The target was an HD/PDEase domain-containing protein from Phycisphaerae, possibly a single domain of a longer chain. Its binding site combined a helical surface with loops, including the N-terminal stretch.

Target sequence: MTLFSADGMPGGRVVGAEGAFFQEAVNYAARAHRSQLRKDGNTPYVAHVVRCAMTVSWVFGCDDKLAILAAILHDTIEDTTTDYDDIAERFGVGVADCVAALTKNMAMPELPREREYDQRIASGPWQARLVKLADVYENLCDLGDMPAEQRAKKTSDALDRARRALKLAQGERASNAAIARGCEALEKLVATF

The starting binder had 63 residues and two helices: QSSSSTAREFFLEYIEYVKEIIEELEEELEDGGDGEESKELKKVIQKYKNSLKSFLNIKAKGQ

This is the structural model for those sequences.
């Protein structure tokens, strides 16, 4: 059973063309992730991607439609049967490029895979770096639901990923206000650990 | 109108939609028995409540 259902949203509650794009993206992600749960075994995975998009909008103060759509869709290629063309046809090449930059190459061994992933994010659209900041931010927020015995290692791993994301975005802080706000928010959250 | 306004409005409506779903499911639970169907419904309600709590936390952090 899919927890947010294939719809995930009330029909007709958001007016305007941009609201329809956001609703379609959430509906797509809900269907693509329909059997997937967060590590707590209880929370639907689509909630993670919606929280990432909320973080971009509300916490980072970013209005960029491409960044918000990319946040909603960022795990669909990696975790589901979705490919680049599925996203490009529905949401445009810009969104597809961002999601592709955020997708690990699982055909590679882990260590070169992580380096290649960082290199793609670094060379990708700026929205990919913003979404990565939101992803690690949300994962840090989510740690409280984890059993205490496992939390120390998971916290250490999550903090390392957050520091990597900050390093990737550092060069744009002076020239991109959303990146600056995202980095600041993430640094404040990291400091609470 | 701006895209910031549209996206923020979308997420506010999404939160209200989730609240409505929880209310409808809780009414259904009150009408049901204590069998396997009610146990599964309780799990679904809890999953939506967990999601709602996290959405409200992010909304508060953005204010």
């Amino acid at each position: 059973m899919t927890l947010f259902s294939a719809d995930g949203m009330p029909g007709g509650r958001v007016v305007g063309a941009e609201g329809a794009f956001f609703q379609e993206a959430v509906n797509y992600a809900a269907r693509a992730h329909r059997s997937q749960l967060r590590k707590d075994g209880n929370t639907p995975y689509v909630a993670h991607v919606v929280r990432c998009a909320m973080t971009v909008s509300w916490v980072f103060g970013c209005d960029d439609k491409l960044a918000i759509l990319a946040a909603i869709l960022h795990d669909t290629i990696e975790d589901t049967t979705t490919d680049y063309d599925d996203i490009a046809e529905r949401f445009g090449v810009g969104v597809a490029d961002c999601v592709a930059a955020l997708t690990k190459n699982m055909a590679m061994p882990e260590l070169p895979r992580e380096r290649e992933y960082d290199q793609r994010i670094a060379s990708g659209p700026w929205q990919a770096r913003l979404v990565k900041l939101a992803d690690v931010y949300e994962n840090l927020c989510d740690l409280g639901d984890m059993p205490a015995e496992q939390r120390a290692k998971k916290t250490s791993d999550a903090l390392d990923r957050a520091r990597r994301a900050l390093k990737l975005a550092q060069g744009e802080r002076a020239s991109n206000a959303a990146i600056a706000r995202g980095c600041e928010a993430l640094e404040k959250l990291v400091a609470t650990f | 109108q701006s895209s910031s306004s549209t996206a923020r409005e979308f997420f506010l409506e999404y939160i209200e939609y989730v609240k409505e779903i929880i209310e409808e499911l809780e009414e259904e639970l009150e009408d049901g028995g204590d069998g396997e169907e009610s146990k599964e419904l309780k799990k679904v309600i809890q999953k939506y409540k967990n999601s709602l709590k996290s959405f409200l936390n992010i909304k508060a952090k953005g204010q």

All structures and binding outcomes described here came from computation, not experiment. The first helix lay against target Phe22, Met54 and Trp58, and the second against target Phe4, Arg51 and Met54. Each candidate carried mutations in the binder and was compared with the incumbent, the best design up to that point.

The first candidate, Phe11Val + Asn50Ser, had much weaker predicted binding. Binder Phe11 had packed against target Ala53, Met54, Ser57, Trp58 and Ile68, whereas Asn50 had no steady contact. No reliable binding mode emerged. Valine was probably too small to replace the ring, although the pair did not isolate that effect.

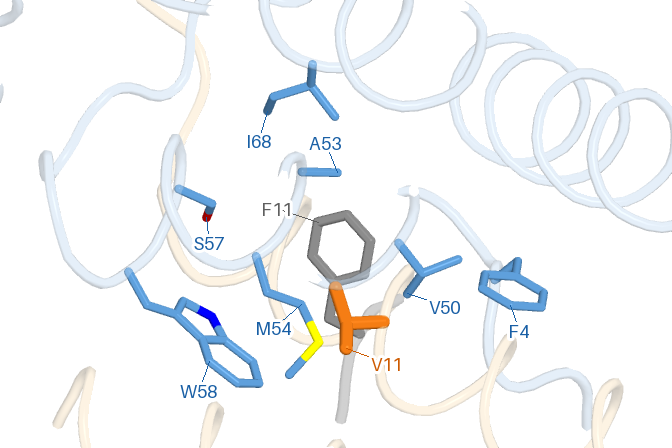
Phe11Val near target Met54, Trp58 and Ile68, with the old side chain gray, the new one orange and target residues blue. Dashes in these pictures mark polar contacts in a single prediction; the text follows the consensus of the predictions, so the two can differ.

For Lys59Phe, the predicted effect was negative. Both side chains packed against target Trp58, and binder Tyr17 gained a hydrogen bond to the backbone of target Gly8. These contacts did not explain the decline.

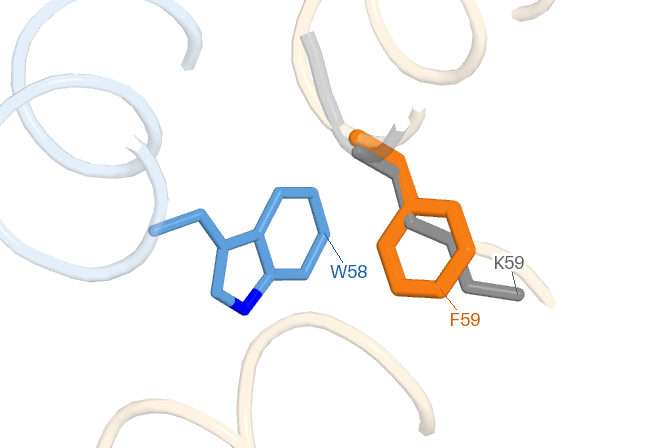
Lys59Phe beside target Trp58.

Tyr17Arg + Lys61Arg increased predicted affinity and became the incumbent. In the first helix, Tyr17 had rested on target Met9 and Pro10; Arg17 instead hydrogen-bonded to target Gln23 and the backbone of Arg13. In the second, Arg61 kept the lysine's contact with target Tyr137 and also reached Cys141. Arginine's long reach and hydrogen-bond donors may have suited these edges of the site, but either mutation could have supplied the gain.

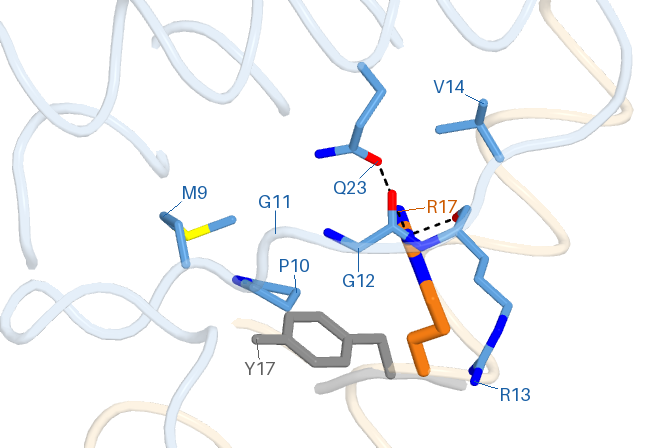
Tyr17Arg with target Met9, Pro10, Arg13 and Gln23.

With Phe55Asn + Gly62Asn, predicted affinity fell sharply, and no dependable complex was obtained. Binder Phe55, in the second helix, had packed against target Val50, Arg51 and Met54, while Gly62 only grazed Trp58 and Val59. Exchanging a nonpolar ring for a small amide seemed the likelier cause.

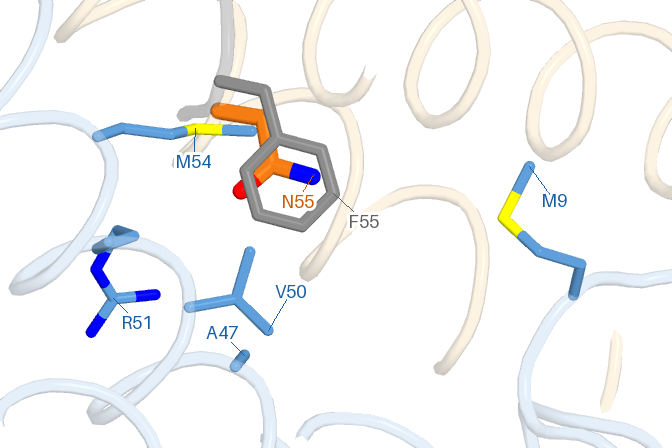
Phe55Asn near target Val50, Arg51 and Met54.

Phe10Leu + Arg61Met was expected to reduce affinity greatly. Binder Phe10 had covered target Val14, Gly19, Phe22, Gln23 and Val26, and Arg61 had lain against Tyr137 and Cys141. The candidate could not be placed with confidence. Leucine may have lacked the breadth of the aromatic ring, but the loss of the arginine could also have contributed.

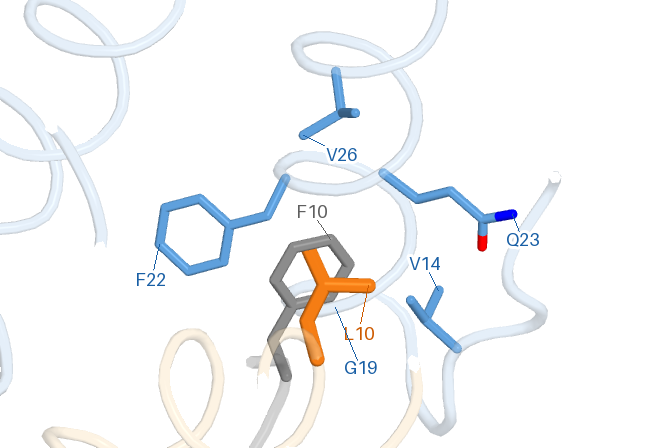
Phe10Leu near target Phe22, Gln23 and Val26.

Phe55His gave far weaker predicted binding. The histidine still packed against target Arg51 and Met54 but lost Val50. Because this mutation stood alone, it suggested that a ring was not sufficient here: the smaller, more polar imidazole apparently made a poor substitute on a largely hydrophobic surface.

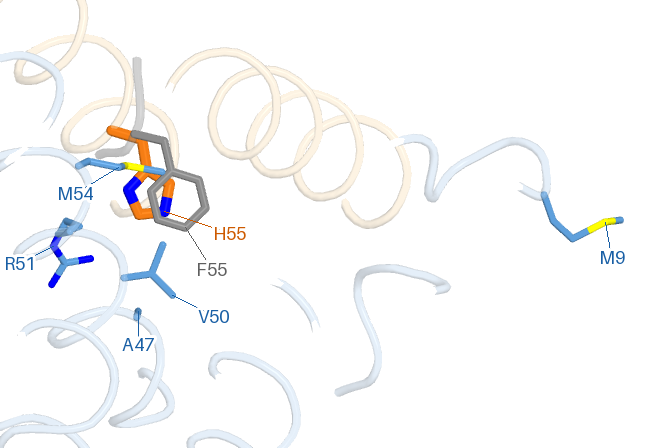
Phe55His with target Val50, Arg51 and Met54.

The predicted effect of Lys47Val was positive, and this candidate replaced the incumbent. Lysine and valine alike only brushed target Asn42 and Pro44 from the second helix, so the contacts offered no clear explanation.

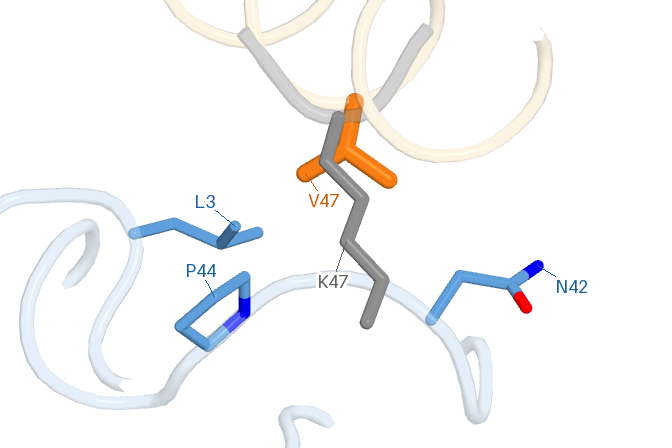
Lys47Val near target Leu3, Asn42 and Pro44.

Phe11Arg caused a large decrease in predicted affinity. Where binder Phe11 had engaged target Ala53, Met54, Ser57, Trp58 and Ile68, the arginine met only Met54, and the binder adopted a different pose. Burying a charge among nonpolar groups is costly. Together with the earlier valine, this suggested that the position needed both bulk and hydrophobicity.

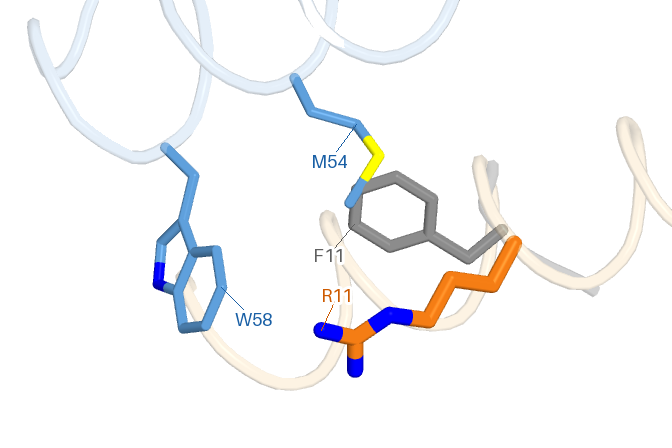
Phe11Arg with target Met54 and Trp58, the old binder superimposed on the new pose.

Predicted binding was also much weaker for Val44Thr + Phe55Pro, which yielded no trustworthy pose. Binder Val44 had no consistent partner, but Phe55 had packed against target Phe4, Val50, Arg51 and Met54. Proline removed that ring and, lacking a backbone NH, may also have disrupted the second helix.

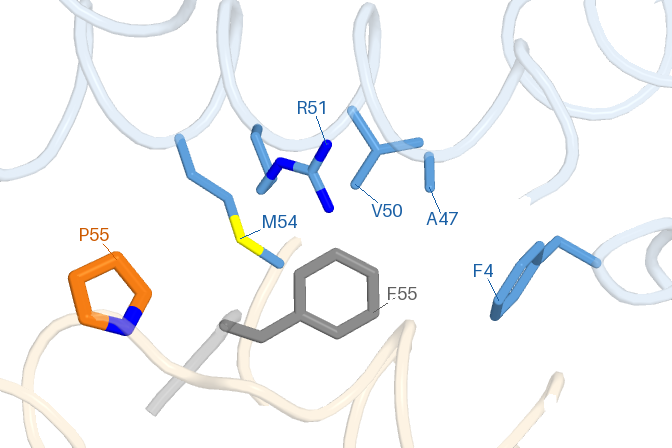
Phe55Pro near target Phe4, Val50, Arg51 and Met54, the variant superimposed on the earlier design's pose.

Phe10Ala + Phe55Trp had a strongly negative predicted effect. Binder Ala10 touched target Glu18 and Phe22 but gave up Gln23 and Val26. Trp55 packed against target Ala47, Val50 and Arg51 and hydrogen-bonded to the Ala47 backbone, yet lost Phe4 and Met54. The binder shifted, rearranging contacts along its first helix. Shrinking one ring while enlarging another probably spoiled the fit, though their separate effects remained unknown.

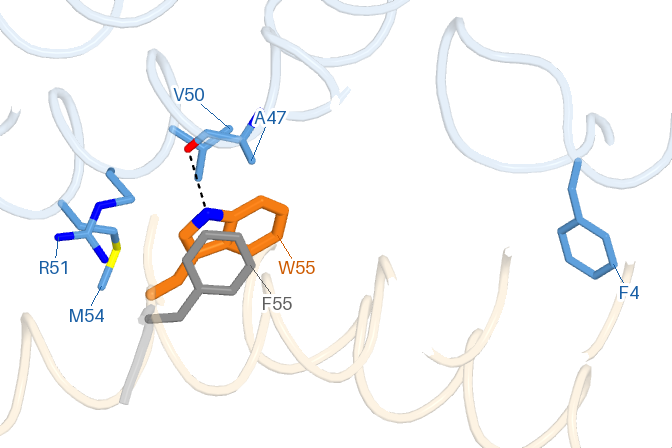
Phe55Trp with target Phe4, Ala47, Val50, Arg51 and Met54.

Predicted affinity decreased with Ala7Gln + Ile15Lys. In the first helix, Ala7 had fitted against target Phe22 and Ile68, and Ile15 against Met54 and Trp58. The candidate bound in another modelled pose, with Gln7 on Met54 and Trp58 and Lys15 without a steady partner. Crowding at position 7, a charge at position 15, or both might have displaced the helix.

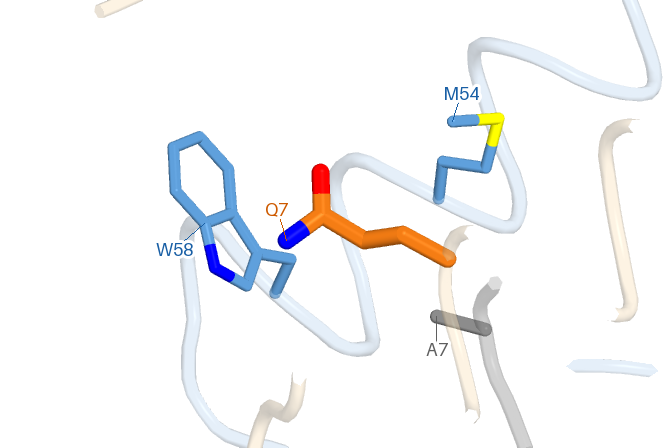
Ala7Gln with target Met54 and Trp58, the old binder superimposed on the new pose.

Ile58Glu + Arg61Met was expected to reduce affinity substantially. Binder Ile58 had packed against target Arg51 and Met54, but the glutamate made no lasting contact, not even a salt bridge to Arg51. Position 61 exchanged faint contacts with target Val59, Tyr137 and Cys141 for one with Trp58. Elsewhere, the binder gained packing on target Met9 and Pro10 but lost contacts with Ser57 and Trp58. Removal of the isoleucine's nonpolar surface was a plausible cause, although Arg61Met was never tested alone.

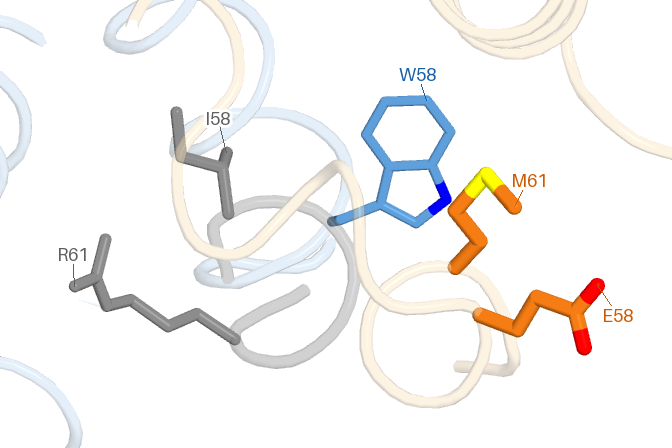
Ile58Glu + Arg61Met with target Trp58, the old binder superimposed on the new pose.

Arg8Gln + Leu12Asn gave stronger predicted binding and became the incumbent. In the first helix, Gln8 preserved the arginine's hydrogen bond to the backbone of target Ser57 and its packing on Trp58, so these contacts did not require a charge. Asn12 made only slight contact with Trp58, on which the leucine had packed, and binder Ser54 lost its hydrogen bond to target Arg51. The gain was not evident from the contacts.

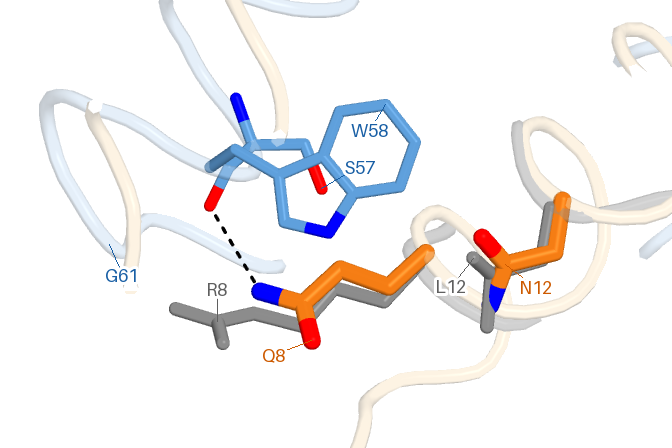
Arg8Gln + Leu12Asn beside target Ser57 and Trp58.

Ser51Val left predicted affinity essentially unchanged and was not kept. The valine, in the second helix, retained target Phe4 and added Ala47, while binder Tyr14 gained packing on target Met9 and Pro10, and binder Ile21 on Pro10. Extra contacts thus did not guarantee a better prediction.

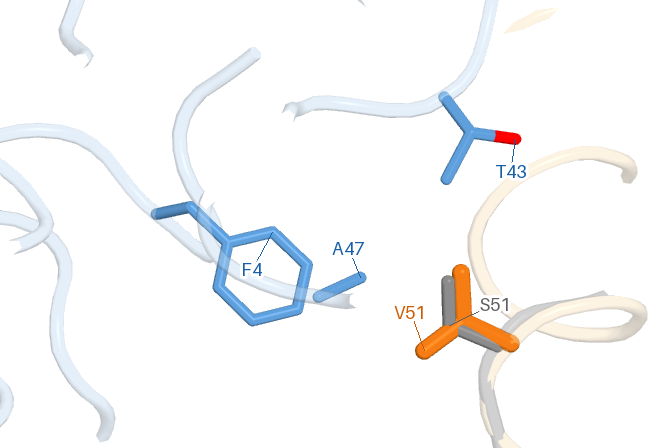
Ser51Val with target Phe4, Thr43 and Ala47.

The predicted effect of Val44Lys was neutral, and the incumbent stood. The valine had grazed target Leu3, and the lysine grazed Met1. This position probably lay too far toward the rim for its chemistry to matter much.

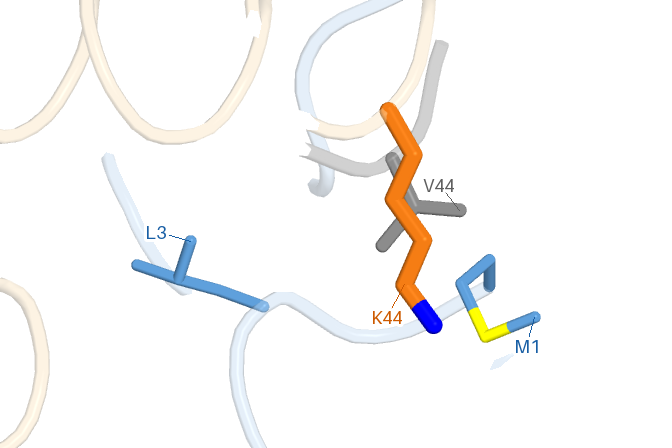
Val44Lys near target Met1 and Leu3.

With Glu13Phe + Lys59Arg, predicted binding was about the same, and neither mutation was retained. Binder Glu13 had only skimmed target Met9, Pro10 and Val15, whereas Phe13 packed against Pro10 and Val14. Arg59 kept the lysine's contact with target Trp58, and binder Tyr14 gained one with Met9. The two mutations may have had little effect or offset each other.

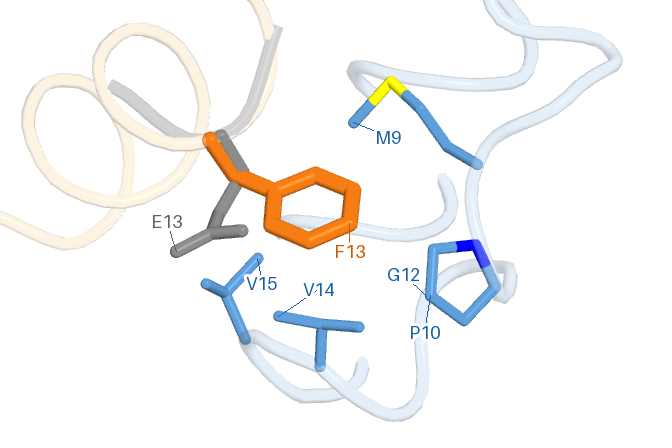
Glu13Phe with target Met9, Pro10, Val14 and Val15.

The best design overall carried Arg8Gln + Leu12Asn + Tyr17Arg + Lys47Val + Lys61Arg. Its predicted binding was far stronger than that of the starting binder, and its interface was modelled with confidence.

Final sequence: QSSSSTAQEFFNEYIERVKEIIEELEEELEDGGDGEESKELKKVIQVYKNSLKSFLNIKARGQ

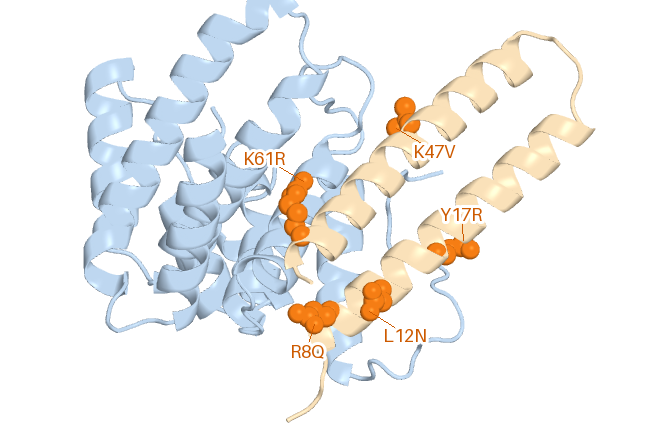
The final complex, with the target pale blue, the binder pale orange and side chains that differ from the start shown as orange spheres.

The predictions favored a hydrophobic center built on binder Phe11, against target Met54, Trp58 and Ile68, and binder Phe55, against target Phe4, Val50, Arg51 and Met54. Single mutations supported both choices. Evidence from paired mutations also favored keeping Phe10 over target Phe22 and Val26, a small Ala7, and aliphatic Ile15 and Ile58 against target Met54.

Around this center, the favored design used hydrogen bonds to the target backbone. Binder Gln8 bonded to target Ser57, binder Tyr14 and Tyr48 to target Phe4, and binder Arg17, in the final model, to target Asp7 and Gly8. Valine was preferred to lysine at binder position 47, and lysine to phenylalanine at 59, while positions 44 and 51 tolerated some change. Above all, the predictions argued against shrinking the central phenylalanines or placing polar or charged side chains against the target's hydrophobic patch.